# Fitting a nanobody to a DUF695 domain

The surface this nanobody covers combines a helix bearing exposed hydrophobic side chains, a strand whose backbone is open to hydrogen bonding, and nearby loops dotted with acidic residues. It belongs to a DUF695 domain-containing protein from Actinomycetota.

Target sequence: MRAYLPVTAEEISNFMFTESMECGPLYAPTIKFLTANNDMDDEQGEYILSMLAADEALEMRTNPAGPAFILALEVTDSQIAEHGENFINLLENARWEDVHCAFLVSPDGEELTWFATQEISQSLPQWLAT

Starting nanobody: QLQLVESGGGLVQAGGSLRLSCTASGSTNAMGWFRQGPGKEREFVAVISRDGRSAYYVDSVKGRFTISRDNAKNTLYLQMNSLKSEDTAVYYCAAWVVTGRTLRTYWGKGTRVTVSS

Folding the sequences together gives this model.
């Protein structure tokens, strides 16, 4: 299951270093979310969930004129404590090994740019400077 | 640069119906409707897939609202039936476009719906 976690650049930096992060709910394509109208496809789900995560990430910024950030994690059912309407809670801390990519959210919230996990470390100094 | 133009908003009595339209200046991936009520945050209403075959609704509008699209006209619709005062909001058309590694969301300027009791 792909889950979307709004984060700050500082949280990404600490998460990479410690490889573990205590986090709140992650936006995820739960059964309730996918079956509420019987046929949401993965593309629609990704757009809605990533946009919800982006909106929260924009509110978390220390610099309101700067970008925001989302981590996409791949998690298994055994890692999930609770399934909400469009979110999950994890049984334990999030693990860096489960991070598949990041999205950079433009300051106006209109663009999400995909970065592979190995690209995150290269970009992080720039992200922390904004 | 994709442009989205909404129309069809207005004043309607509770229990009435309205049909919103949104015309896009070009092709899109998914499209959807969001709304912002007085003193509230913007909320998701409905989304429809690129081919128009899959739709999802927030629980509060399920069974009352129907989203559809006509790709030949690049037009998105929202049929709103059994309107309630809590449906009073500015309704925004949204479209998603994927280009390479970037997902971009485009927004209309919104159309106002007022439901009087």
């Amino acid at each position: 299951m792909r889950a979307y976690l709004p984060v700050t650049a500082e949280e990404i930096s600490n998460f990479m270093f410690t490889e573990s992060m205590e986090c709140g709910p992650l936006y995820a394509p739960t059964i309730k979310f996918l079956t509420a109208n019987n046929d949401m496809d993965d593309e629609q789900g990704e757009y809605i969930l990533s946009m919800l995560a982006a909106d929260e990430a924009l509110e978390m910024r220390t610099n309101p004129a700067g970008p925001a950030f989302i981590l996409a994690l791949e998690v298994t059912d055994s890692q999930i404590a609770e399934h909400g309407e469009n979110f999950i809670n994890l049984l334990e801390n999030a693990r860096w090994e489960d991070v598949h990519c990041a999205f950079l959210v433009s300051p106006d919230g209109e663009e999400l740019t995909w970065f592979a996990t190995q690209e995150i470390s290269q970009s992080l100094p720039q992200w922390l400077a904004t | 640069q994709l442009q989205l133009v909404e129309s069809g908003g207005g004043l309607v009595q509770a229990g009435g119906s309205l049909r919103l339209s949104c015309t896009a200046s070009g092709s899109t991936n998914a499209m959807g409707w969001f709304r912002q009520g007085p003193g509230k945050e913007r909320e998701f209403v409905a989304v429809i897939s690129r081919d128009g075959r899959s739709a999802y609704y927030v629980d509060s509008v399920k069974g009352r609202f129907t989203i559809s699209r006509d790709n030949a006209k690049n037009t998105l619709y929202l049929q709103m039936n059994s309107l309630k005062s809590e449906d009073t909001a500015v309704y925004y058309c949204a479209a998603w476009v994927v280009t390479g590694r970037t997902l971009r969301t485009y927004w209309g300027k919104g159309t106002r719906v007022t439901v009087s009791s």

All structures and binding effects here are model predictions, so experiments might show something different. Each candidate makes one or two swaps in the best design so far. Numbering runs sequentially along each chain, not by an antibody scheme, and residues belong to the binder unless marked as the target's.

## 1. Trp96Val

Problem: Trp96, near the start of the CDR3 loop, rests against Tyr47 and Ile48 on the target's helix. Does Trp96Val push predicted affinity up or down?

Solution: Down. The candidate has no reliable placement on the target, probably because valine is too small to replace the broad tryptophan ring.

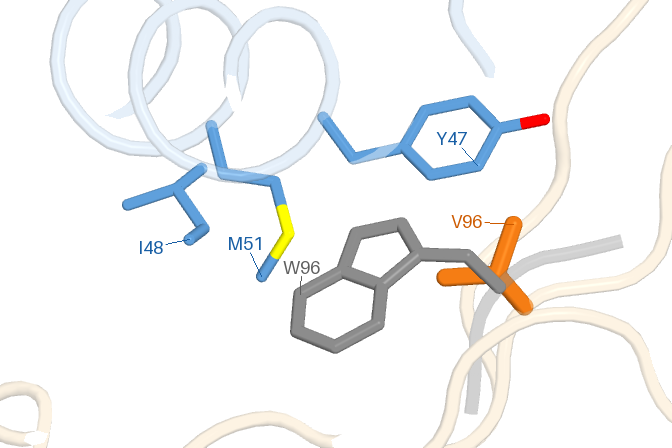
Trp96Val is shown with the old side chain in gray, the new one in orange, and target Tyr47, Ile48 and Met51 in blue. The close-ups each come from a single predicted structure, whose polar contacts are dashed; some don't hold up in repeat predictions, and the text doesn't count them.

## 2. Asn29Tyr and Leu103Ile

Problem: Asn29 in CDR1 hydrogen-bonds to target Glu43 and touches target Tyr47. Leu103 in CDR3 meets the same tyrosine and pairs backbones with target Leu112. Is predicted binding gained or reduced with Asn29Tyr and Leu103Ile?

Solution: Neither; it is about the same, so the starting design stays. Ile103 keeps leucine's contacts, while Tyr29 only grazes its partners. New contacts elsewhere, including a hydrogen bond from Thr102 to target Thr113, may offset that loss.

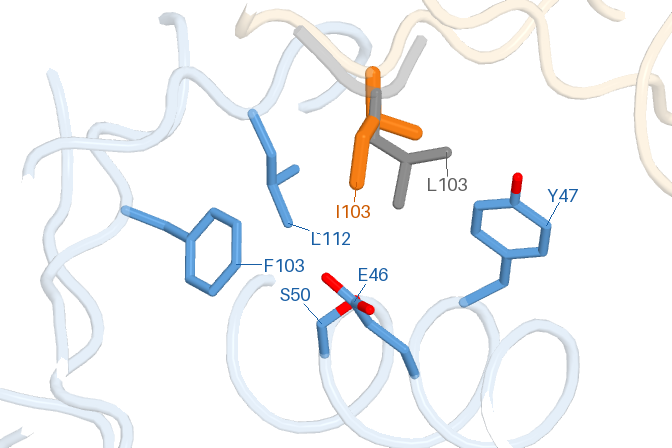
Leu103Ile is shown with target Tyr47, Phe103 and Leu112.

## 3. Tyr56Met and Leu103Ile

Problem: Tyr56, just past CDR2, lies against target Phe33, Ala36, Asn37 and Met40, while Leu103 contacts target Tyr47 and Leu112. Verdict on Tyr56Met with Leu103Ile?

Solution: Beneficial in the prediction, and both swaps enter the best design so far. Met56 trades target Ala36 for target Ile48, and Ile103 preserves the old contacts. Flexible methionine may fit this patch better than a rigid ring, though neither swap is tested alone.

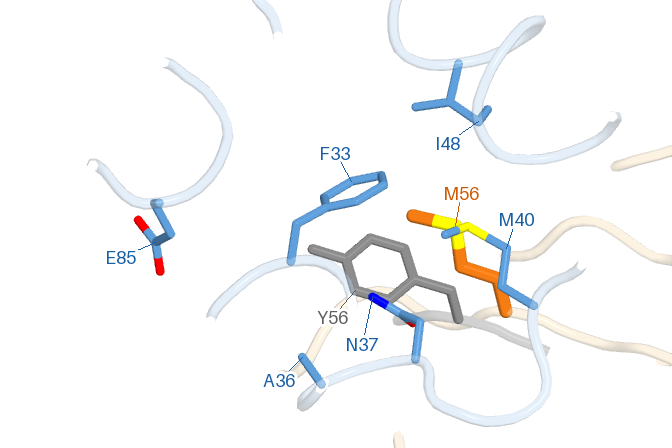
Tyr56Met is shown with target Phe33, Ala36, Asn37, Met40 and Ile48.

## 4. Ala30Phe

Problem: Ala30 in CDR1 sits against target Tyr47. Would you expect Ala30Phe to move affinity up or down?

Solution: Far down, by prediction, and no convincing complex forms. A space that suits a methyl group probably cannot hold a phenyl ring.

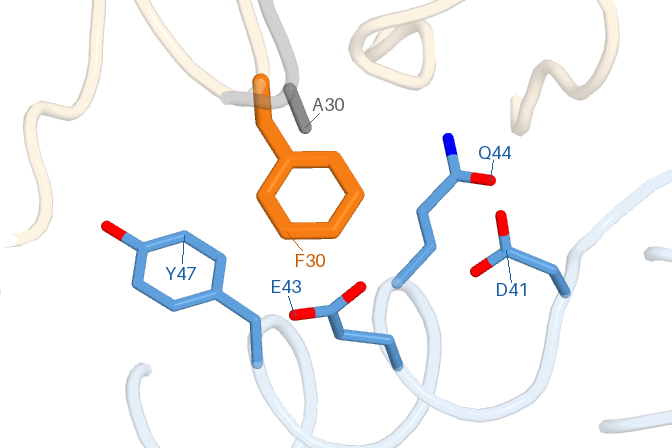
Ala30Phe is shown with target Glu43, Gln44 and Tyr47.

## 5. Thr102Tyr

Problem: Thr102 in CDR3 touches Glu111 on the target's strand. Is modelled binding gained or reduced with Thr102Tyr?

Solution: Reduced. The binder shifts, leaving Tyr102 brushing target Glu85 and Asn86, and Ser54 loses its hydrogen bond to target Asp39. The ring may be too bulky to lie along the strand.

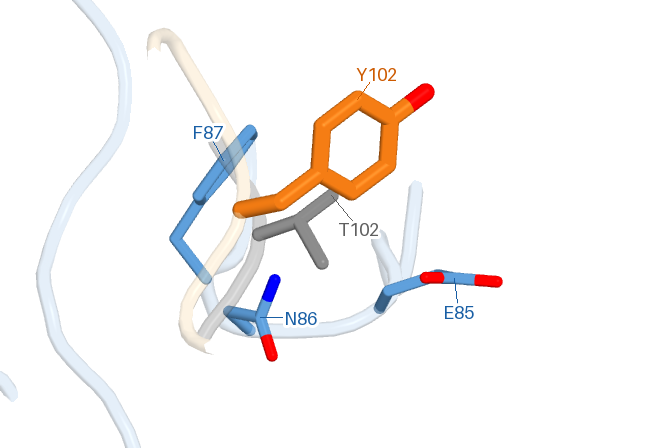
Thr102Tyr is shown with target Glu85, Asn86 and Phe87, the earlier binder laid onto this candidate's pose.

## 6. Ser54Glu and Thr102Ile

Problem: Ser54 in CDR2 hydrogen-bonds to the backbone of target Asp39 and, through its own backbone, to target Gln44. Thr102 leans on target Glu111. Verdict on Ser54Glu with Thr102Ile?

Solution: Predicted to be beneficial, and both swaps carry forward. Glu54 keeps only the bond to target Gln44, while Ile102 covers both Glu111 and Thr113 of the target. Isoleucine branches like threonine but offers more nonpolar surface, which may suit the strand, although the credit cannot be divided between the swaps.

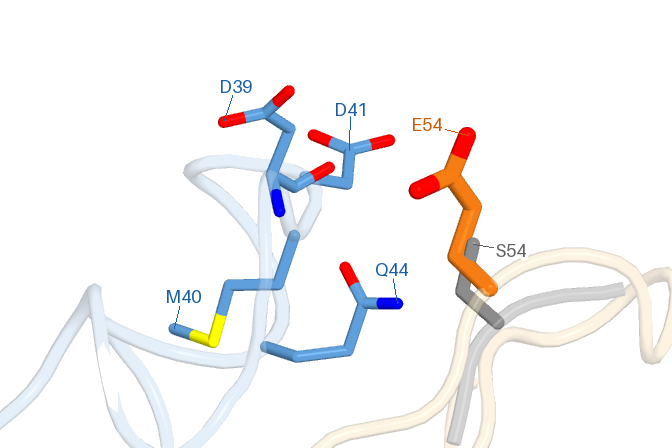
Ser54Glu is shown with target Asp39, Asp41 and Gln44.

## 7. Asn29Tyr and Trp96Val

Problem: Asn29 now only skims target Glu43 and Tyr47, while Trp96 presses on target Tyr47 and Ile48. Do Asn29Tyr and Trp96Val send computed affinity up or down?

Solution: Sharply down, with no dependable pose. Trp96Val already hurts alone, so the missing tryptophan is a likely cause.

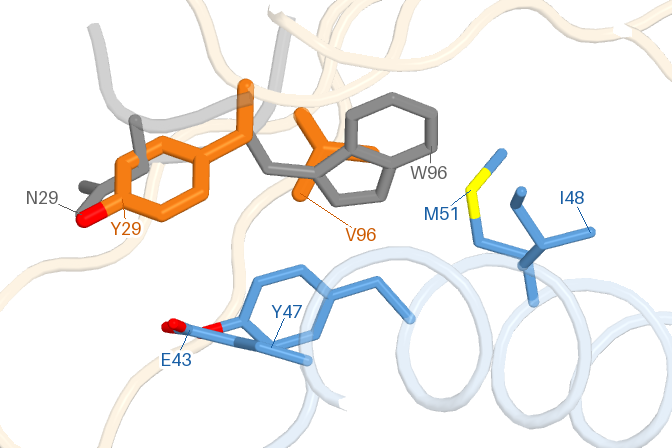
Trp96Val and Asn29Tyr are shown with target Glu43, Tyr47, Ile48 and Met51.

## 8. Ser49Thr and Arg101Tyr

Problem: Ser49 in CDR2 lightly touches target Gln44. Arg101 in CDR3 lies along target Thr113 and Trp114, hydrogen-bonds to the latter's backbone and forms a salt bridge with target Glu119. Is predicted binding gained or reduced with Ser49Thr and Arg101Tyr?

Solution: Greatly reduced, and the binder's position becomes uncertain. Uncharged tyrosine cannot keep the salt bridge, a plausible explanation, though Thr49 may contribute.

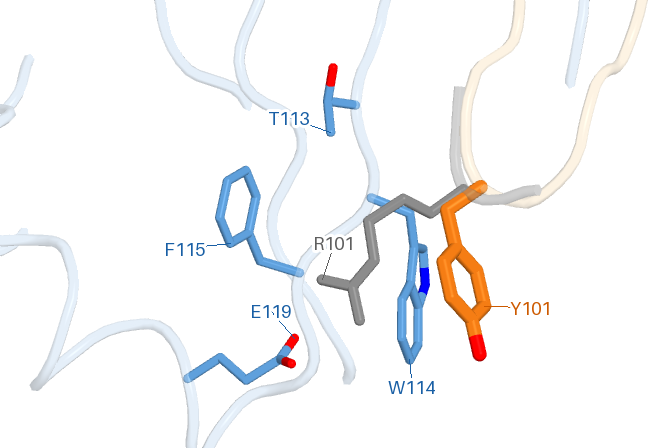
Arg101Tyr is shown with target Thr113, Trp114 and Glu119.

## 9. Met56Tyr and Val98Pro

Problem: Met56 contacts target Phe33, Asn37 and Met40, and Val98 in CDR3 rests on target Tyr47. Verdict on Met56Tyr with Val98Pro?

Solution: Detrimental in the model. Tyr56 meets target Phe33, Ala36 and Met40, but Pro98 hardly reaches target Tyr47. Asn29 gains hydrogen bonds to target Glu43 and Tyr47 without making up the difference. Proline may constrain the loop awkwardly, and giving up methionine may also cost something.

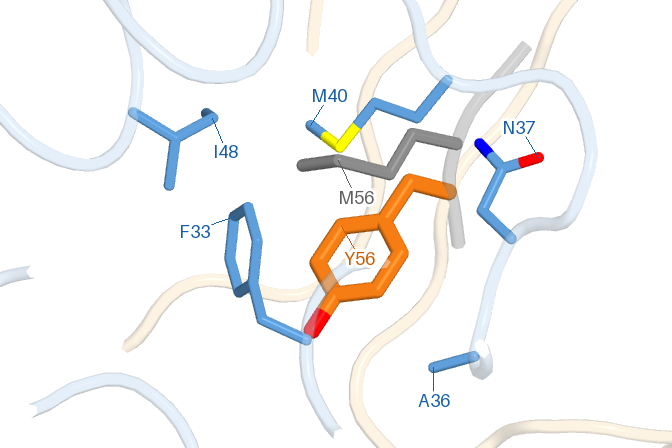
Met56Tyr is shown with target Phe33, Ala36, Asn37 and Met40.

## 10. Glu54Ile and Arg101Tyr

Problem: The backbone of Glu54 bonds to target Gln44, and Arg101 engages target Thr113, Trp114 and Glu119. In your view, do Glu54Ile and Arg101Tyr push predicted affinity up or down?

Solution: Far down, leaving no trustworthy contacts to inspect. Arg101Tyr has now fared badly with two different partners, which casts suspicion on it without isolating it.

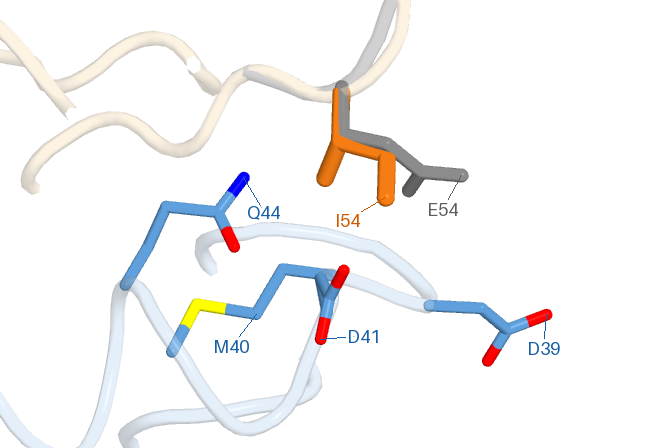
Glu54Ile is shown with target Asp39, Asp41 and Gln44, the candidate laid onto the earlier design's pose.

## 11. Met56Thr

Problem: Met56 nestles against target Phe33, Asn37 and Met40. Is computed binding gained or reduced with Met56Thr?

Solution: Reduced. Thr56 touches target Asn37, Asn38 and Met40 and hydrogen-bonds to target Gln44, but loses target Phe33. Nonpolar reach seems to be worth more here than an added hydrogen bond.

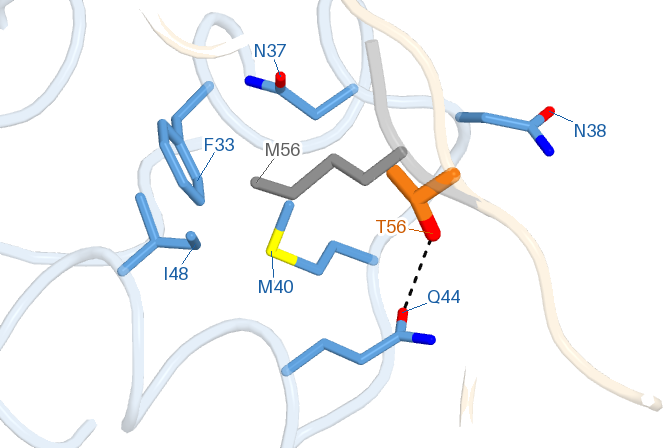
Met56Thr is shown with target Phe33, Asn37, Asn38, Met40 and Gln44.

## 12. Val98Asn and Ile103Phe

Problem: Val98 and Ile103 both touch target Tyr47, and Ile103 pairs backbones with target Leu112. Verdict on Val98Asn with Ile103Phe?

Solution: Detrimental, the prediction says. Those contacts survive, and the new ring also reaches the target's Glu46 and Phe103, so the contacts do not explain the decline. Crowding by the ring or burial of polar asparagine could be responsible.

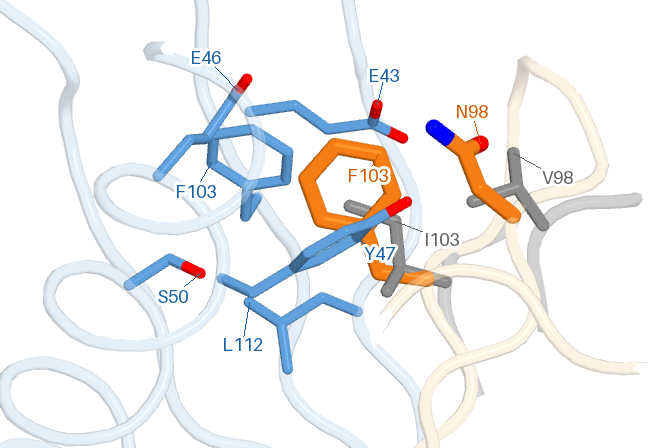
Ile103Phe and Val98Asn are shown with target Glu46, Tyr47, Phe103 and Leu112.

## 13. Ile102Gln

Problem: Ile102 spans target Glu111 and Thr113. Does Ile102Gln take modelled affinity up or down?

Solution: Down. The binder adopts a different pose, in which Gln102 merely grazes target Asn86. Together with the tyrosine result, this suggests that the strand prefers a compact, branched neighbour.

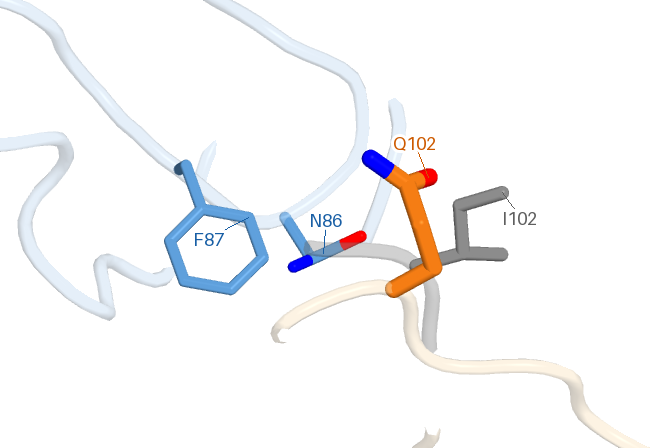
Ile102Gln is shown with target Asn86 and Phe87, the earlier binder laid onto this candidate's pose.

## 14. Trp96Tyr and Arg101Leu

Problem: Trp96 covers target Tyr47 and Ile48, while Arg101 holds target Thr113, Trp114 and Glu119. Is predicted binding gained or reduced with Trp96Tyr and Arg101Leu?

Solution: Heavily reduced, with no settled placement. The smaller ring and the lost charge may weaken the helix and strand contacts at once, but their effects cannot be separated.

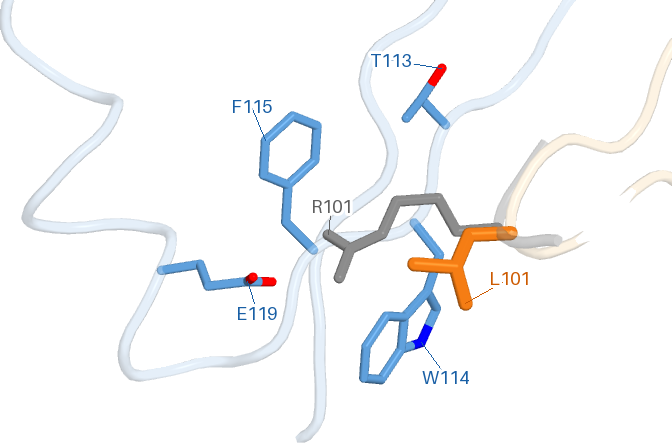
Arg101Leu is shown with target Thr113, Trp114 and Glu119.

## 15. Trp96Asn

Problem: Trp96 lays its ring against target Tyr47 and Ile48. Verdict on Trp96Asn?

Solution: Strongly detrimental in the model, which finds no credible pose. Asparagine is both small and polar, so it probably suits this hydrophobic patch even less than valine does.

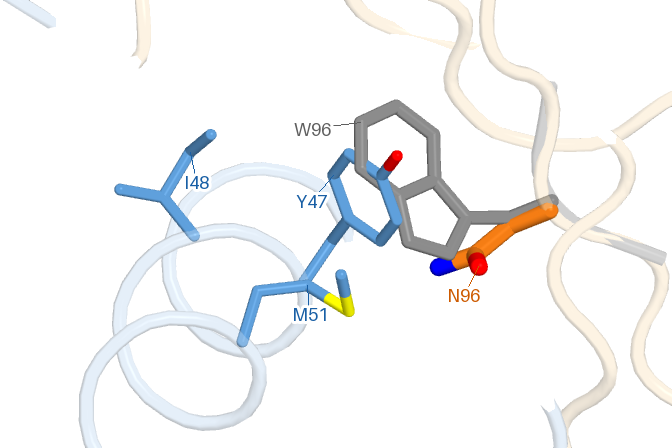
Trp96Asn is shown with target Tyr47, Ile48 and Met51.

## 16. Ala30Phe and Met56Leu

Problem: Ala30 abuts target Tyr47, and Met56 touches target Phe33, Asn37 and Met40. Would you guess that Ala30Phe and Met56Leu move predicted affinity up or down?

Solution: Steeply down, without a well-defined complex. Ala30Phe does similar damage alone, presumably by crowding, so this says little about leucine at position 56.

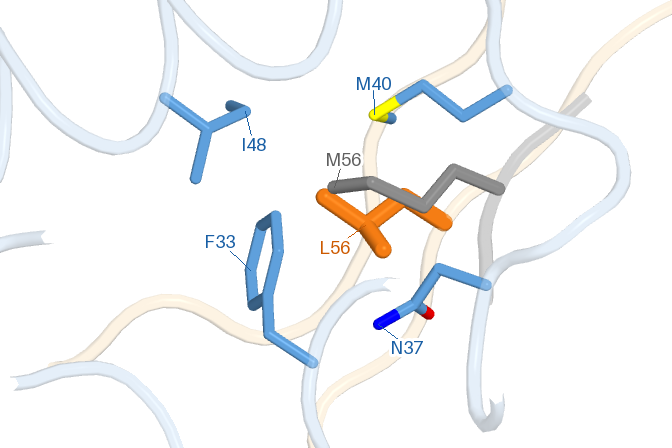
Met56Leu is shown with target Phe33, Asn37, Met40 and Ile48.

## 17. Trp96Met and Arg101Leu

Problem: Trp96 sits on target Tyr47 and Ile48, and Arg101 reaches along target Thr113 and Trp114 to target Glu119. Is computed binding gained or reduced with Trp96Met and Arg101Leu?

Solution: Greatly reduced, and the binder cannot be placed with confidence. Both replacements are hydrophobic, but that apparently cannot make up for losing a flat ring and a salt bridge together.

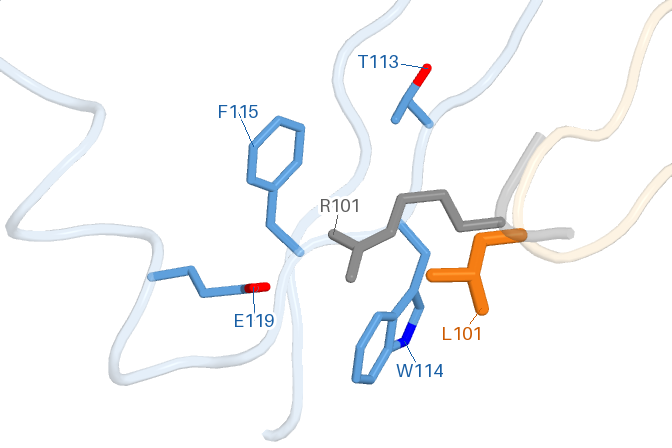
Arg101Leu is shown with target Thr113, Trp114, Phe115 and Glu119.

## 18. Ile103Met

Problem: Ile103 touches target Tyr47 and shares a backbone hydrogen bond with target Leu112. Verdict on Ile103Met?

Solution: Strongly beneficial in the prediction, making this the best design so far. Met103 keeps both interactions and also packs against target Leu112, probably because its unbranched chain reaches farther between helix and strand.

Distant contacts change too. Phe44 meets target Leu34, and the backbones of Arg53 and Ala55 bond to target Asn38 and Asn37 respectively, while Met56 leaves target Phe33 and Asn37. Some of the gain may come from this wider adjustment.

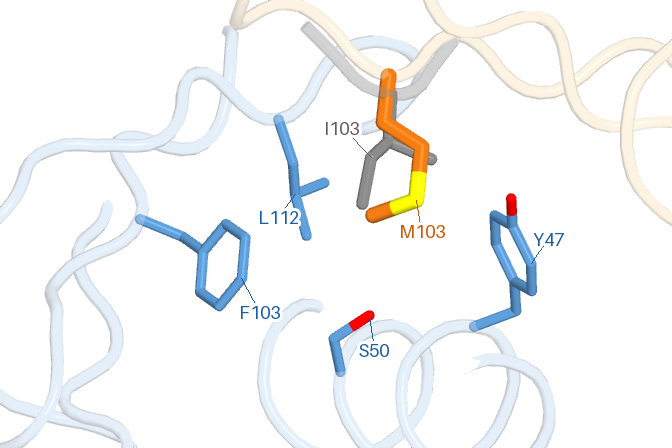
Ile103Met is shown with target Tyr47, Ser50, Phe103 and Leu112.

## What this target wants from a binder

Candidate 18 is the best design overall and is predicted to bind far better than the starting nanobody. Its net swaps are Ser54Glu, Tyr56Met, Thr102Ile and Leu103Met.

Final sequence: QLQLVESGGGLVQAGGSLRLSCTASGSTNAMGWFRQGPGKEREFVAVISRDGREAMYVDSVKGRFTISRDNAKNTLYLQMNSLKSEDTAVYYCAAWVVTGRIMRTYWGKGTRVTVSS

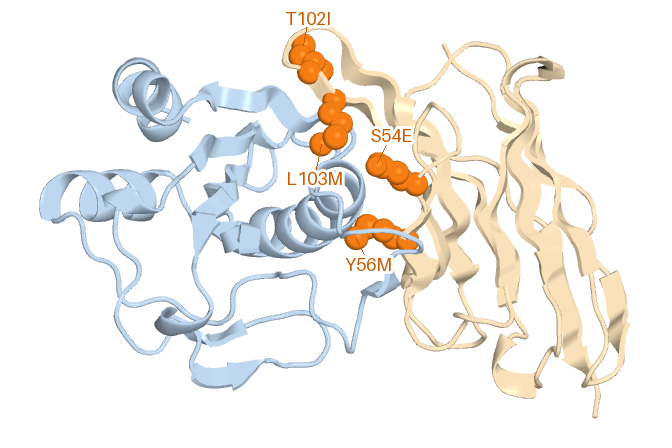
The whole final complex is shown with the target in pale blue, the binder in pale orange, and the side chains that differ from the start as orange spheres.

On the target's helix, the predictions favor close hydrophobic cover. Trp96 supplies a broad ring across target Tyr47, Ile48 and Met51, with tiny Ala30 and Val98 also against that tyrosine. Long, flexible methionine suits position 103, the clearest gain from a single swap. It also seems to suit position 56, where it ends up against target Leu34, Ala36, Met40, Gln44 and Gly45.

Along the target's strand, the predictions favor backbone pairing supported by positive charge. Arg101, Met103 and Thr105 bond to the backbones of target Trp114, Leu112 and Glu110, with compact Ile102 resting on target Glu111. Arg101 forms a salt bridge with target Glu119, as Arg104 does with target Glu110 and Glu111. The case for Arg101 rests only on paired swaps, and Arg104 is never varied. Glu54 has no demonstrated benefit of its own and sits near the like charge of target Asp41.

The predictions argue against bulk at position 30, a smaller side chain at 96, threonine at 56, tyrosine or glutamine at 102, and probably any loss of the arginine at 101.